# Substitutions in a minibinder against a Providencia fimbrial operon regulator

The target was a fimbrial operon regulator from Providencia, possibly a single domain of the full protein. Its binding site was largely helical, with hydrophobic patches among charged and polar side chains.

Target sequence: MNKKNYELLLNSFSLSVGAEIARLRRDKGLSGEQLGNLIGVSQQQISRYECGICQITTMTLCVLLRHLEVSLEHFFYRVAVGIEKEKPSLYAEFECLFEKDSDTLSLAIKQETYTRFE

Starting binder, 75 residues: MSFPEFLDLLAKKGFKKEVKEFKKKVAKVKEEGPDDEEDQIRDAYYELMNKDESKLEILSEAIQNGFDGFDDFFQ

All structures and outcomes here were computed, and none was confirmed by experiment.

The binder's third helix initially lay against the target's Arg25, Arg26, Glu50 and Cys51. Its fourth helix met target residues including Leu8, Asn11 and Leu15, and its C-terminal loop reached Gln44, Arg48 and Cys51. Each step was compared with the parent sequence, meaning the best design up to that point.

## 1. F70L

With F70L, predicted affinity was higher. In the binder's terminal loop, leucine packed against the target's Cys51 as phenylalanine had, and binder Asp71 gained a hydrogen bond to target Ser47. The smaller, flexible side chain may have let the loop settle better. Leu70 entered the parent sequence.

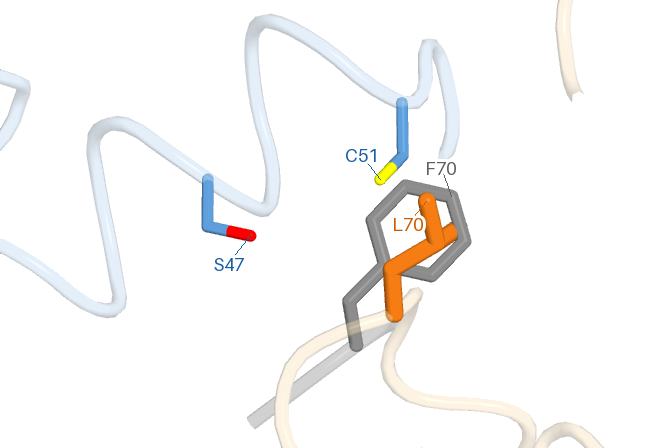
F70L beside target Ser47 and Cys51, with the old side chain gray, the new one orange and target residues blue. Here and below, any dashes link polar atoms that lie close in one sampled model; the discussion ignores those that don't recur across predictions.

## 2. D39E, R42Q, K51S

D39E, R42Q and K51S sent computed binding sharply down. On the binder's third helix, Glu39 lacked aspartate's salt bridges to target Arg25 and Arg26, while Gln42 replaced a salt bridge to target Glu50 with hydrogen bonds to Arg26 and Glu50. Binder position 51 lost its backbone hydrogen bond to target Glu86. Weaker charge pairing probably contributed.

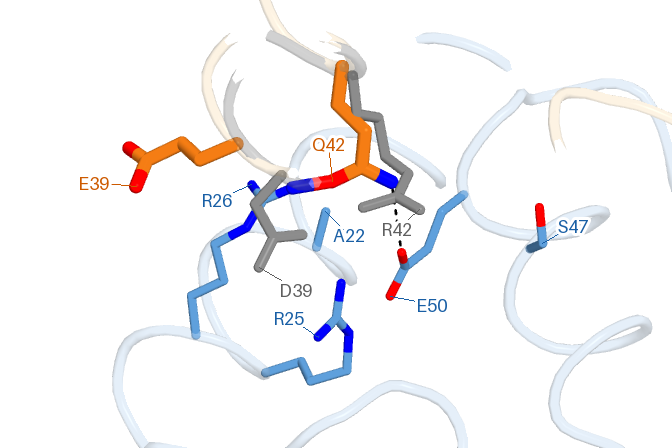
R42Q and D39E near target Arg25, Arg26 and Glu50.

## 3. R42W, E53Y, D68E

Combining R42W, E53Y and D68E brought a large predicted loss. The binder could not be placed reliably, so its new contacts were unknown. Previously, its Arg42 and Asp68 had paired with target Glu50 and Arg48, and its Glu53 had hydrogen-bonded to target Ser89 and Leu90.

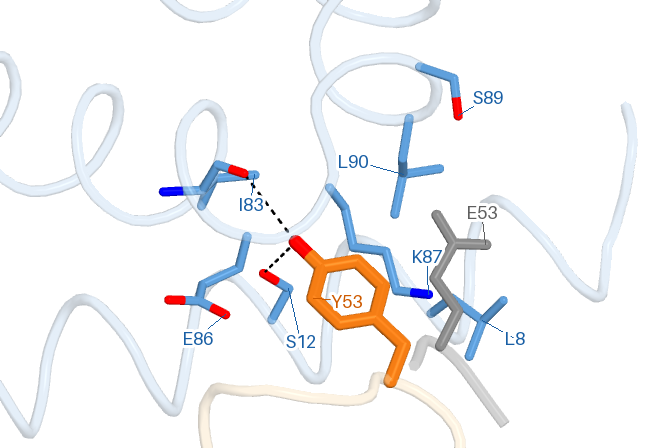
E53Y near target Lys87, Ser89 and Leu90.

## 4. R42I, N50H, L59Y

The modelled interface deteriorated markedly with R42I, N50H and L59Y. Binder Ile42 only grazed target Glu50, whereas His50 preserved asparagine's hydrogen bond to target Glu86. On the binder's fourth helix, Tyr59 gave up packing against target Leu15 for hydrogen bonds to the Gly52 and Ile53 backbone. These apparently did not offset the lost salt bridge and hydrophobic contact.

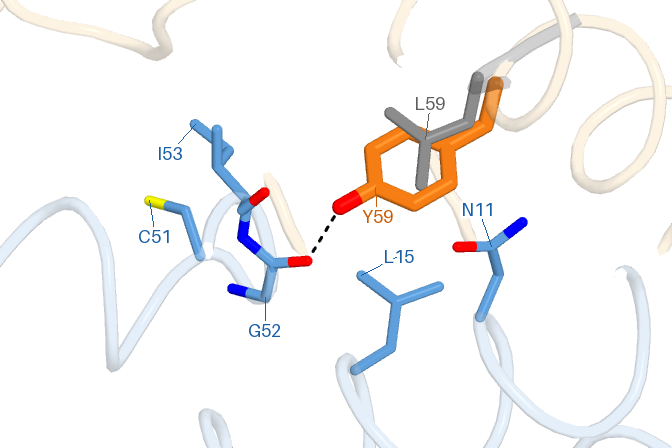
L59Y among target Asn11, Leu15, Gly52 and Ile53.

## 5. Y46W, L56N, L70M

Y46W, L56N and L70M together were expected to reduce affinity greatly. Binder Trp46 lacked tyrosine's hydrogen bond to the target's Gly18 backbone, while Met70 still met target Cys51. Binder Leu56 had nestled among target Leu8, Asn11, Ser12 and Lys87, and asparagine offered only hydrogen bonds there. Losing that nonpolar packing was one plausible cost.

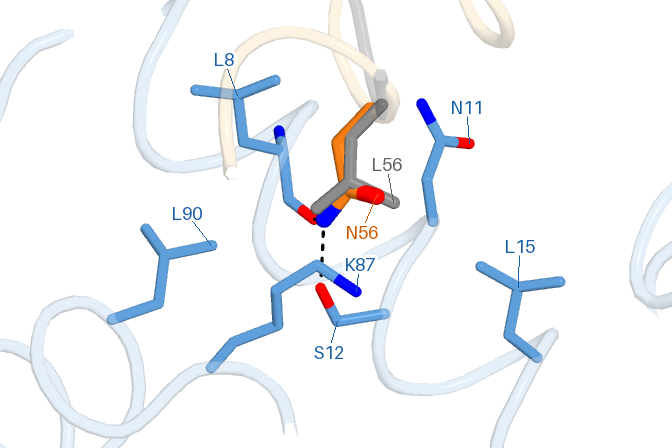
L56N near target Leu8, Asn11, Ser12 and Lys87.

## 6. L70P

L70P alone made predicted affinity much lower. Proline still touched the target's Cys51, but binder Asp71 lost its hydrogen bond to target Ser47, and binder Leu59 left target Leu15. Proline restricts the backbone and may have reshaped the loop, so contact with Cys51 was evidently not enough.

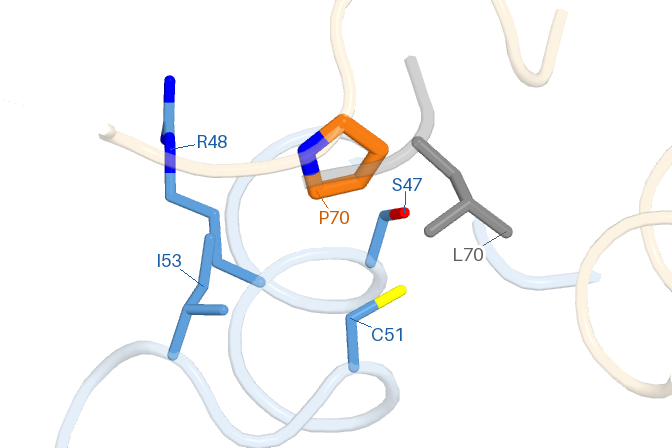
L70P near target Ser47, Arg48 and Cys51.

## 7. Y45F, D68N, L70K

A steep predicted loss followed Y45F, D68N and L70K. Without its hydroxyl, binder residue 45 could not hydrogen-bond to the target's Cys51 backbone, and it also lost target Leu15. In the binder's loop, neutral Asn68 gave up the salt bridge to target Arg48, and Lys70 left Cys51. Any of these could have contributed.

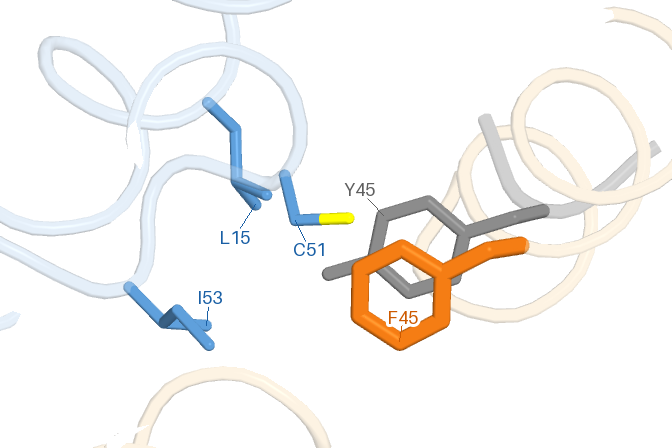
Y45F beside target Leu15 and Cys51.

## 8. E38Y, I58V, F74L

Computed binding went up with E38Y, I58V and F74L. None of these binder positions had held a steady target contact. Now Tyr38 hydrogen-bonded to target Ser47, and Leu74 lay against target Gln43, Gln44 and Ser47, while Val58 made no lasting contact. The wider coverage may have outweighed the loss of binder Asp68's salt bridge to target Arg48. All three substitutions were carried forward.

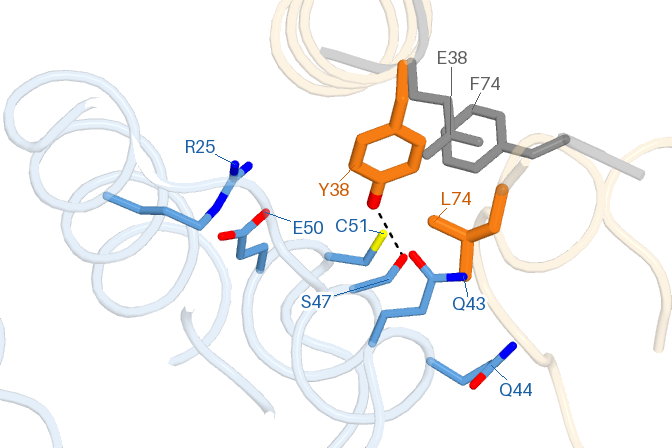
F74L and E38Y near target Gln43, Gln44 and Ser47, with the old binder laid onto the new pose.

## 9. R42T

The single substitution R42T caused the modelled interface to deteriorate severely. Binder Arg42 had packed against target Ala22 and Glu50 and formed a salt bridge with the latter, despite sitting near the positive Arg25 and Arg26. Threonine, short and branched, made no steady contact and probably could not reach across the gap.

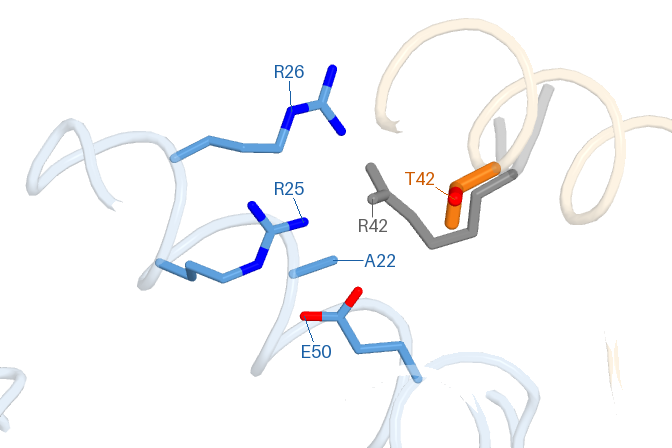
R42T facing target Ala22, Arg25, Arg26 and Glu50.

## 10. D39E, E53L, L56F

Predicted affinity was far lower for D39E, E53L and L56F, and no dependable binding arrangement emerged. The substitutions altered the binder's acidic partner for target Arg25 and Arg26, its hydrogen-bonding partner for Ser89, and its leucine against Leu8. Their separate effects could not be resolved.

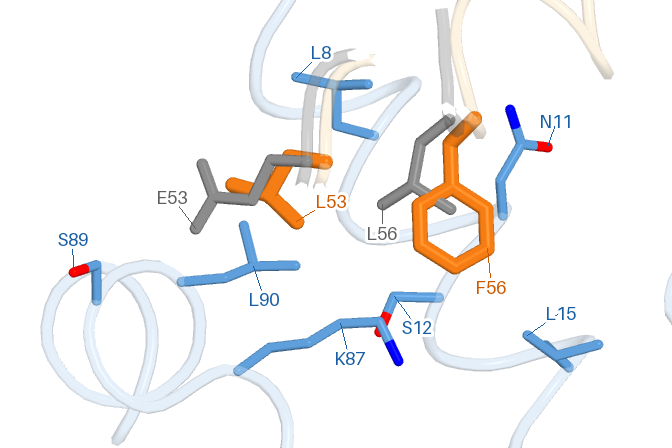
L56F and E53L near target Leu8, Lys87, Ser89 and Leu90.

## 11. Y38E, Y46R, E57S

Y38E, Y46R and E57S drove computed binding down substantially. Binder Arg46 lost tyrosine's hydrogen bond to the target's Gly18 backbone and brought positive charge near target Arg26, a likely source of repulsion. Binder Glu38 made no bond to target Ser47, and Ser57 could not replace glutamate's salt bridge to target Lys4.

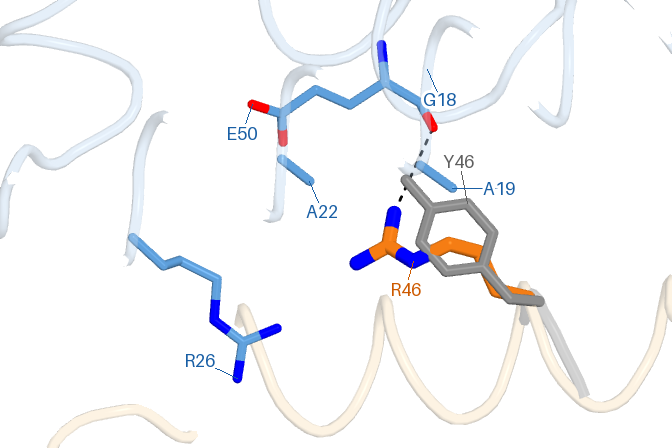
Y46R near target Gly18, Ala19, Arg26 and Glu50.

## 12. Y38E, Y46N, L56E

The set Y38E, Y46N and L56E gave a large predicted loss. Binder residue 38 again lost target Ser47. The short binder Asn46 still touched target Ala19 but lacked both of tyrosine's hydrogen bonds to the target backbone. Binder Glu56 gained a salt bridge to target Lys87 but left Leu8, perhaps burying charge where a nonpolar group fitted better.

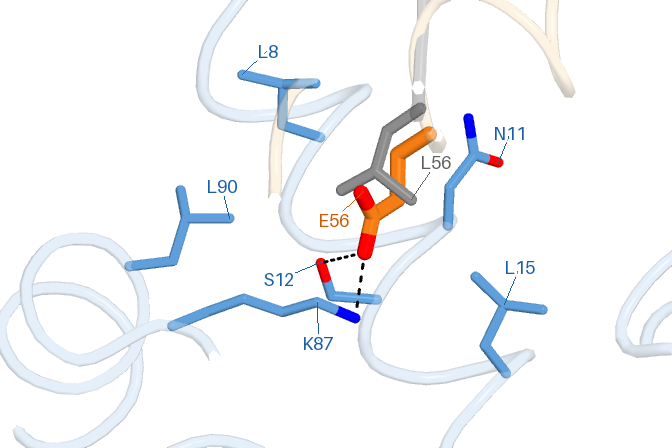
L56E among target Leu8, Ser12, Leu15 and Lys87.

## 13. L59Y, F67L, L70F

With L59Y, F67L and L70F, the modelled interface deteriorated considerably. Binder Tyr59 kept target Leu15 this time and added hydrogen bonds to the target backbone from Cys51 to Ile53. Binder Leu67, however, scarcely reached target Ile53, where phenylalanine had packed, and Phe70 undid the substitution from step 1. Poorer loop packing may have outweighed the added bonds.

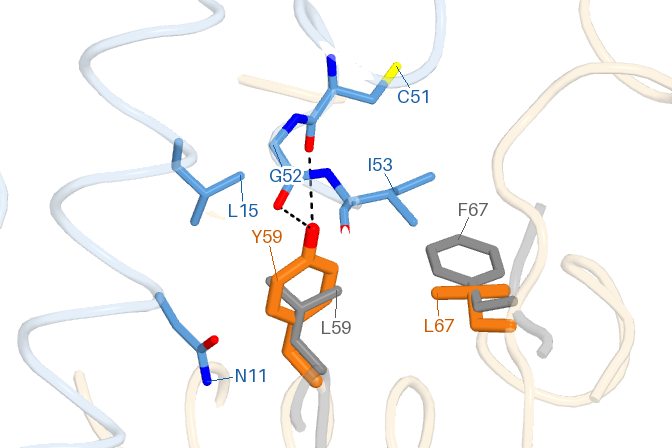
L59Y and F67L around target Leu15, Cys51, Gly52 and Ile53.

## 14. R42E, K51A, K55M

R42E, K51A and K55M were expected to enhance affinity. Binder Glu42 formed salt bridges with target Arg25 and Arg26, where arginine had faced like charges, and still packed against target Glu50 despite their shared negative charge. Binder Ala51 and Met55 made no steady target contact. The charge reversal was the likeliest explanation, though it was not tested alone. All three joined the parent sequence.

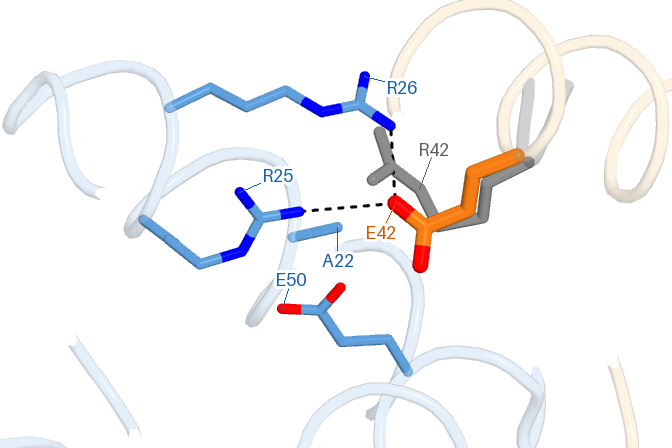
R42E beside target Arg25, Arg26 and Glu50.

## 15. N50Y, Q64K, D71Q

Computed binding went down heavily after N50Y, Q64K and D71Q. Binder Tyr50 added packing against target Leu15 but lost asparagine's hydrogen bond to target Lys87. Binder Gln71 lacked the salt bridge that aspartate had by then formed with target Arg48, and position 64 remained out of contact. The missing polar interactions may have mattered.

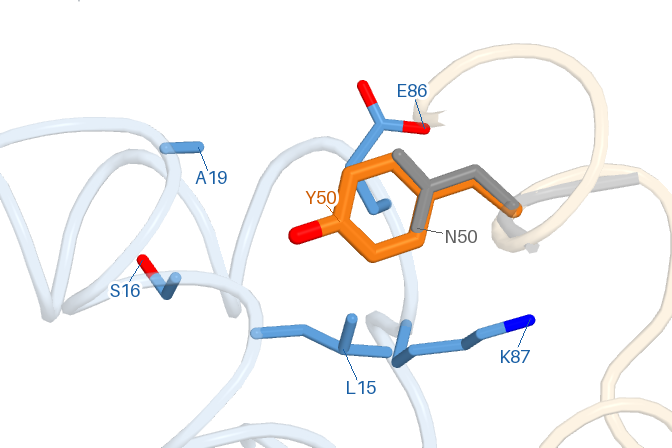
N50Y near target Leu15, Glu86 and Lys87.

## 16. G69Y

On its own, G69Y produced a major predicted loss. The glycine in the binder's loop had only brushed target Cys51 and Ile53. Tyrosine packed against target Arg48, but binder Asp71 lost its salt bridge there, and binder Leu74 left target Gln43 and Gln44. The loop may have needed glycine's small size or backbone freedom.

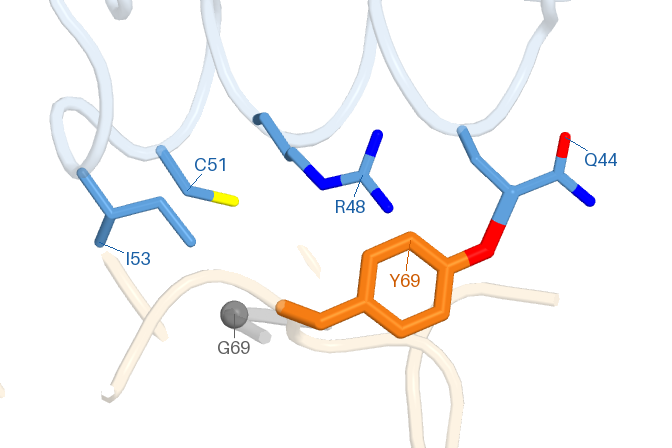
G69Y near target Gln44, Arg48, Cys51 and Ile53.

## 17. E42Q, Y46L, E53R

For E42Q, Y46L and E53R, predicted affinity was much lower. Binder Gln42 lost the salt bridges to target Arg25 and Arg26. Binder Leu46 kept only target Ala19, shedding tyrosine's other packing and its hydrogen bonds to the Gly18 and Glu50 backbone. A new salt bridge from binder Arg53 to target Glu93 apparently did not compensate.

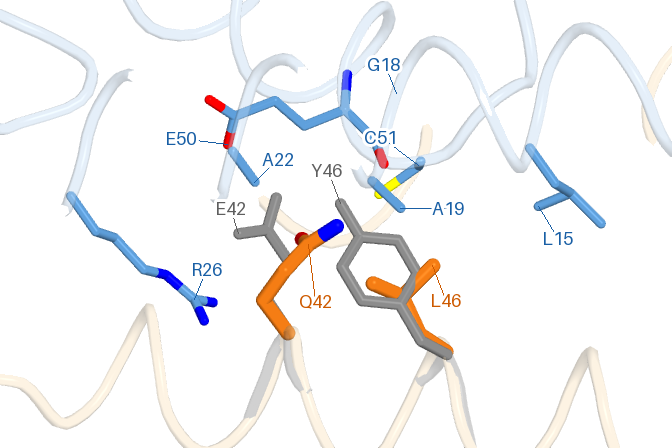
E42Q and Y46L near target Gly18, Ala19, Arg26 and Glu50.

## 18. Y38P, E42L, D68T

Y38P, E42L and D68T left computed binding essentially unchanged. Binder Pro38 lost the hydrogen bond to target Ser47, and Leu42 lost both salt bridges but still packed against target Glu50. Binder Thr68 gained packing against target Arg48. That contact and relief of repulsion from Glu50 may have balanced the losses. The parent sequence was retained.

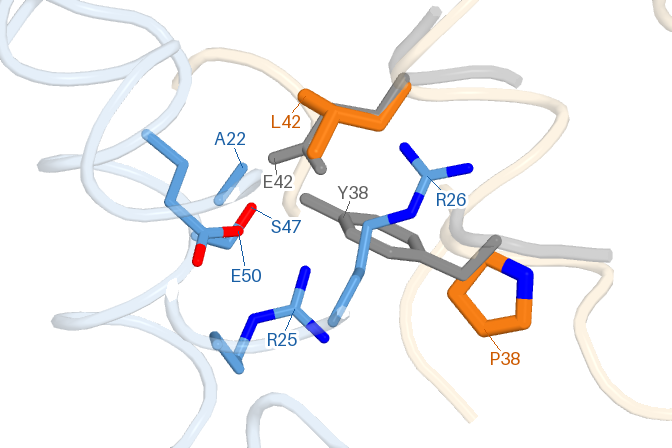
E42L and Y38P near target Arg25, Arg26, Ser47 and Glu50.

## 19. E42Y, N50Q, S60Y

E42Y, N50Q and S60Y were expected to reduce affinity drastically, and the binder's placement became uncertain. The original binder residues had formed salt bridges to target Arg25 and Arg26 and hydrogen bonds to Lys87 and Asn11. Larger side chains might have crowded these sites, but no reliable contacts were available to check this.

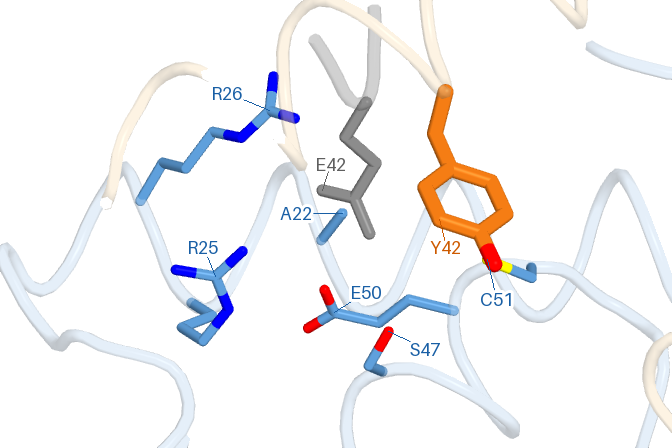
E42Y near target Arg25, Arg26 and Glu50, with the variant laid onto the earlier design's pose.

## The best design and what the target favored

The best design came from step 14 and carried E38Y, R42E, K51A, K55M, I58V, L70L's leucine from step 1 and F74L. Its interface was confidently modelled, and its predicted affinity was far higher than the starting binder's.

Final sequence: MSFPEFLDLLAKKGFKKEVKEFKKKVAKVKEEGPDDEYDQIEDAYYELMNADESMLEVLSEAIQNGFDGLDDFLQ

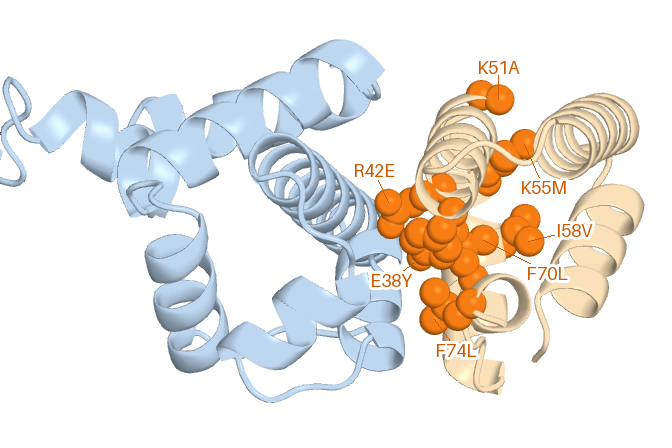
The final complex, with the target pale blue, the binder pale orange and side chains differing from the start as orange spheres.

The predictions favored acidic binder residues, Asp39, Glu42 and Asp43, opposite the target's Arg25 and Arg26. Position 42 did not strictly need a charge, since leucine was tolerated in one combination, but it seemed to need enough reach to pack against target Glu50. Binder Tyr45 and Tyr46 combined packing with hydrogen bonds to the target backbone, and binder Leu56 covered the patch around target Leu8. Binder Asn50, Glu57 and Ser60 supplied polar partners for target Lys87, Lys4 and Asn11. Most of these were changed only in groups, so their individual importance remained an inference.

In the binder's loop, the predictions favored glycine at 69 and leucine at 70, against target Cys51. These were flanked by binder Phe67 on target Ile53, Asp71 paired with target Arg48, and Leu74 on target Gln43 and Gln44. The clearest things to avoid were threonine at binder position 42, tyrosine at 69 and proline at 70. Less directly, the predictions argued against replacing either central tyrosine or putting a polar side chain at 56.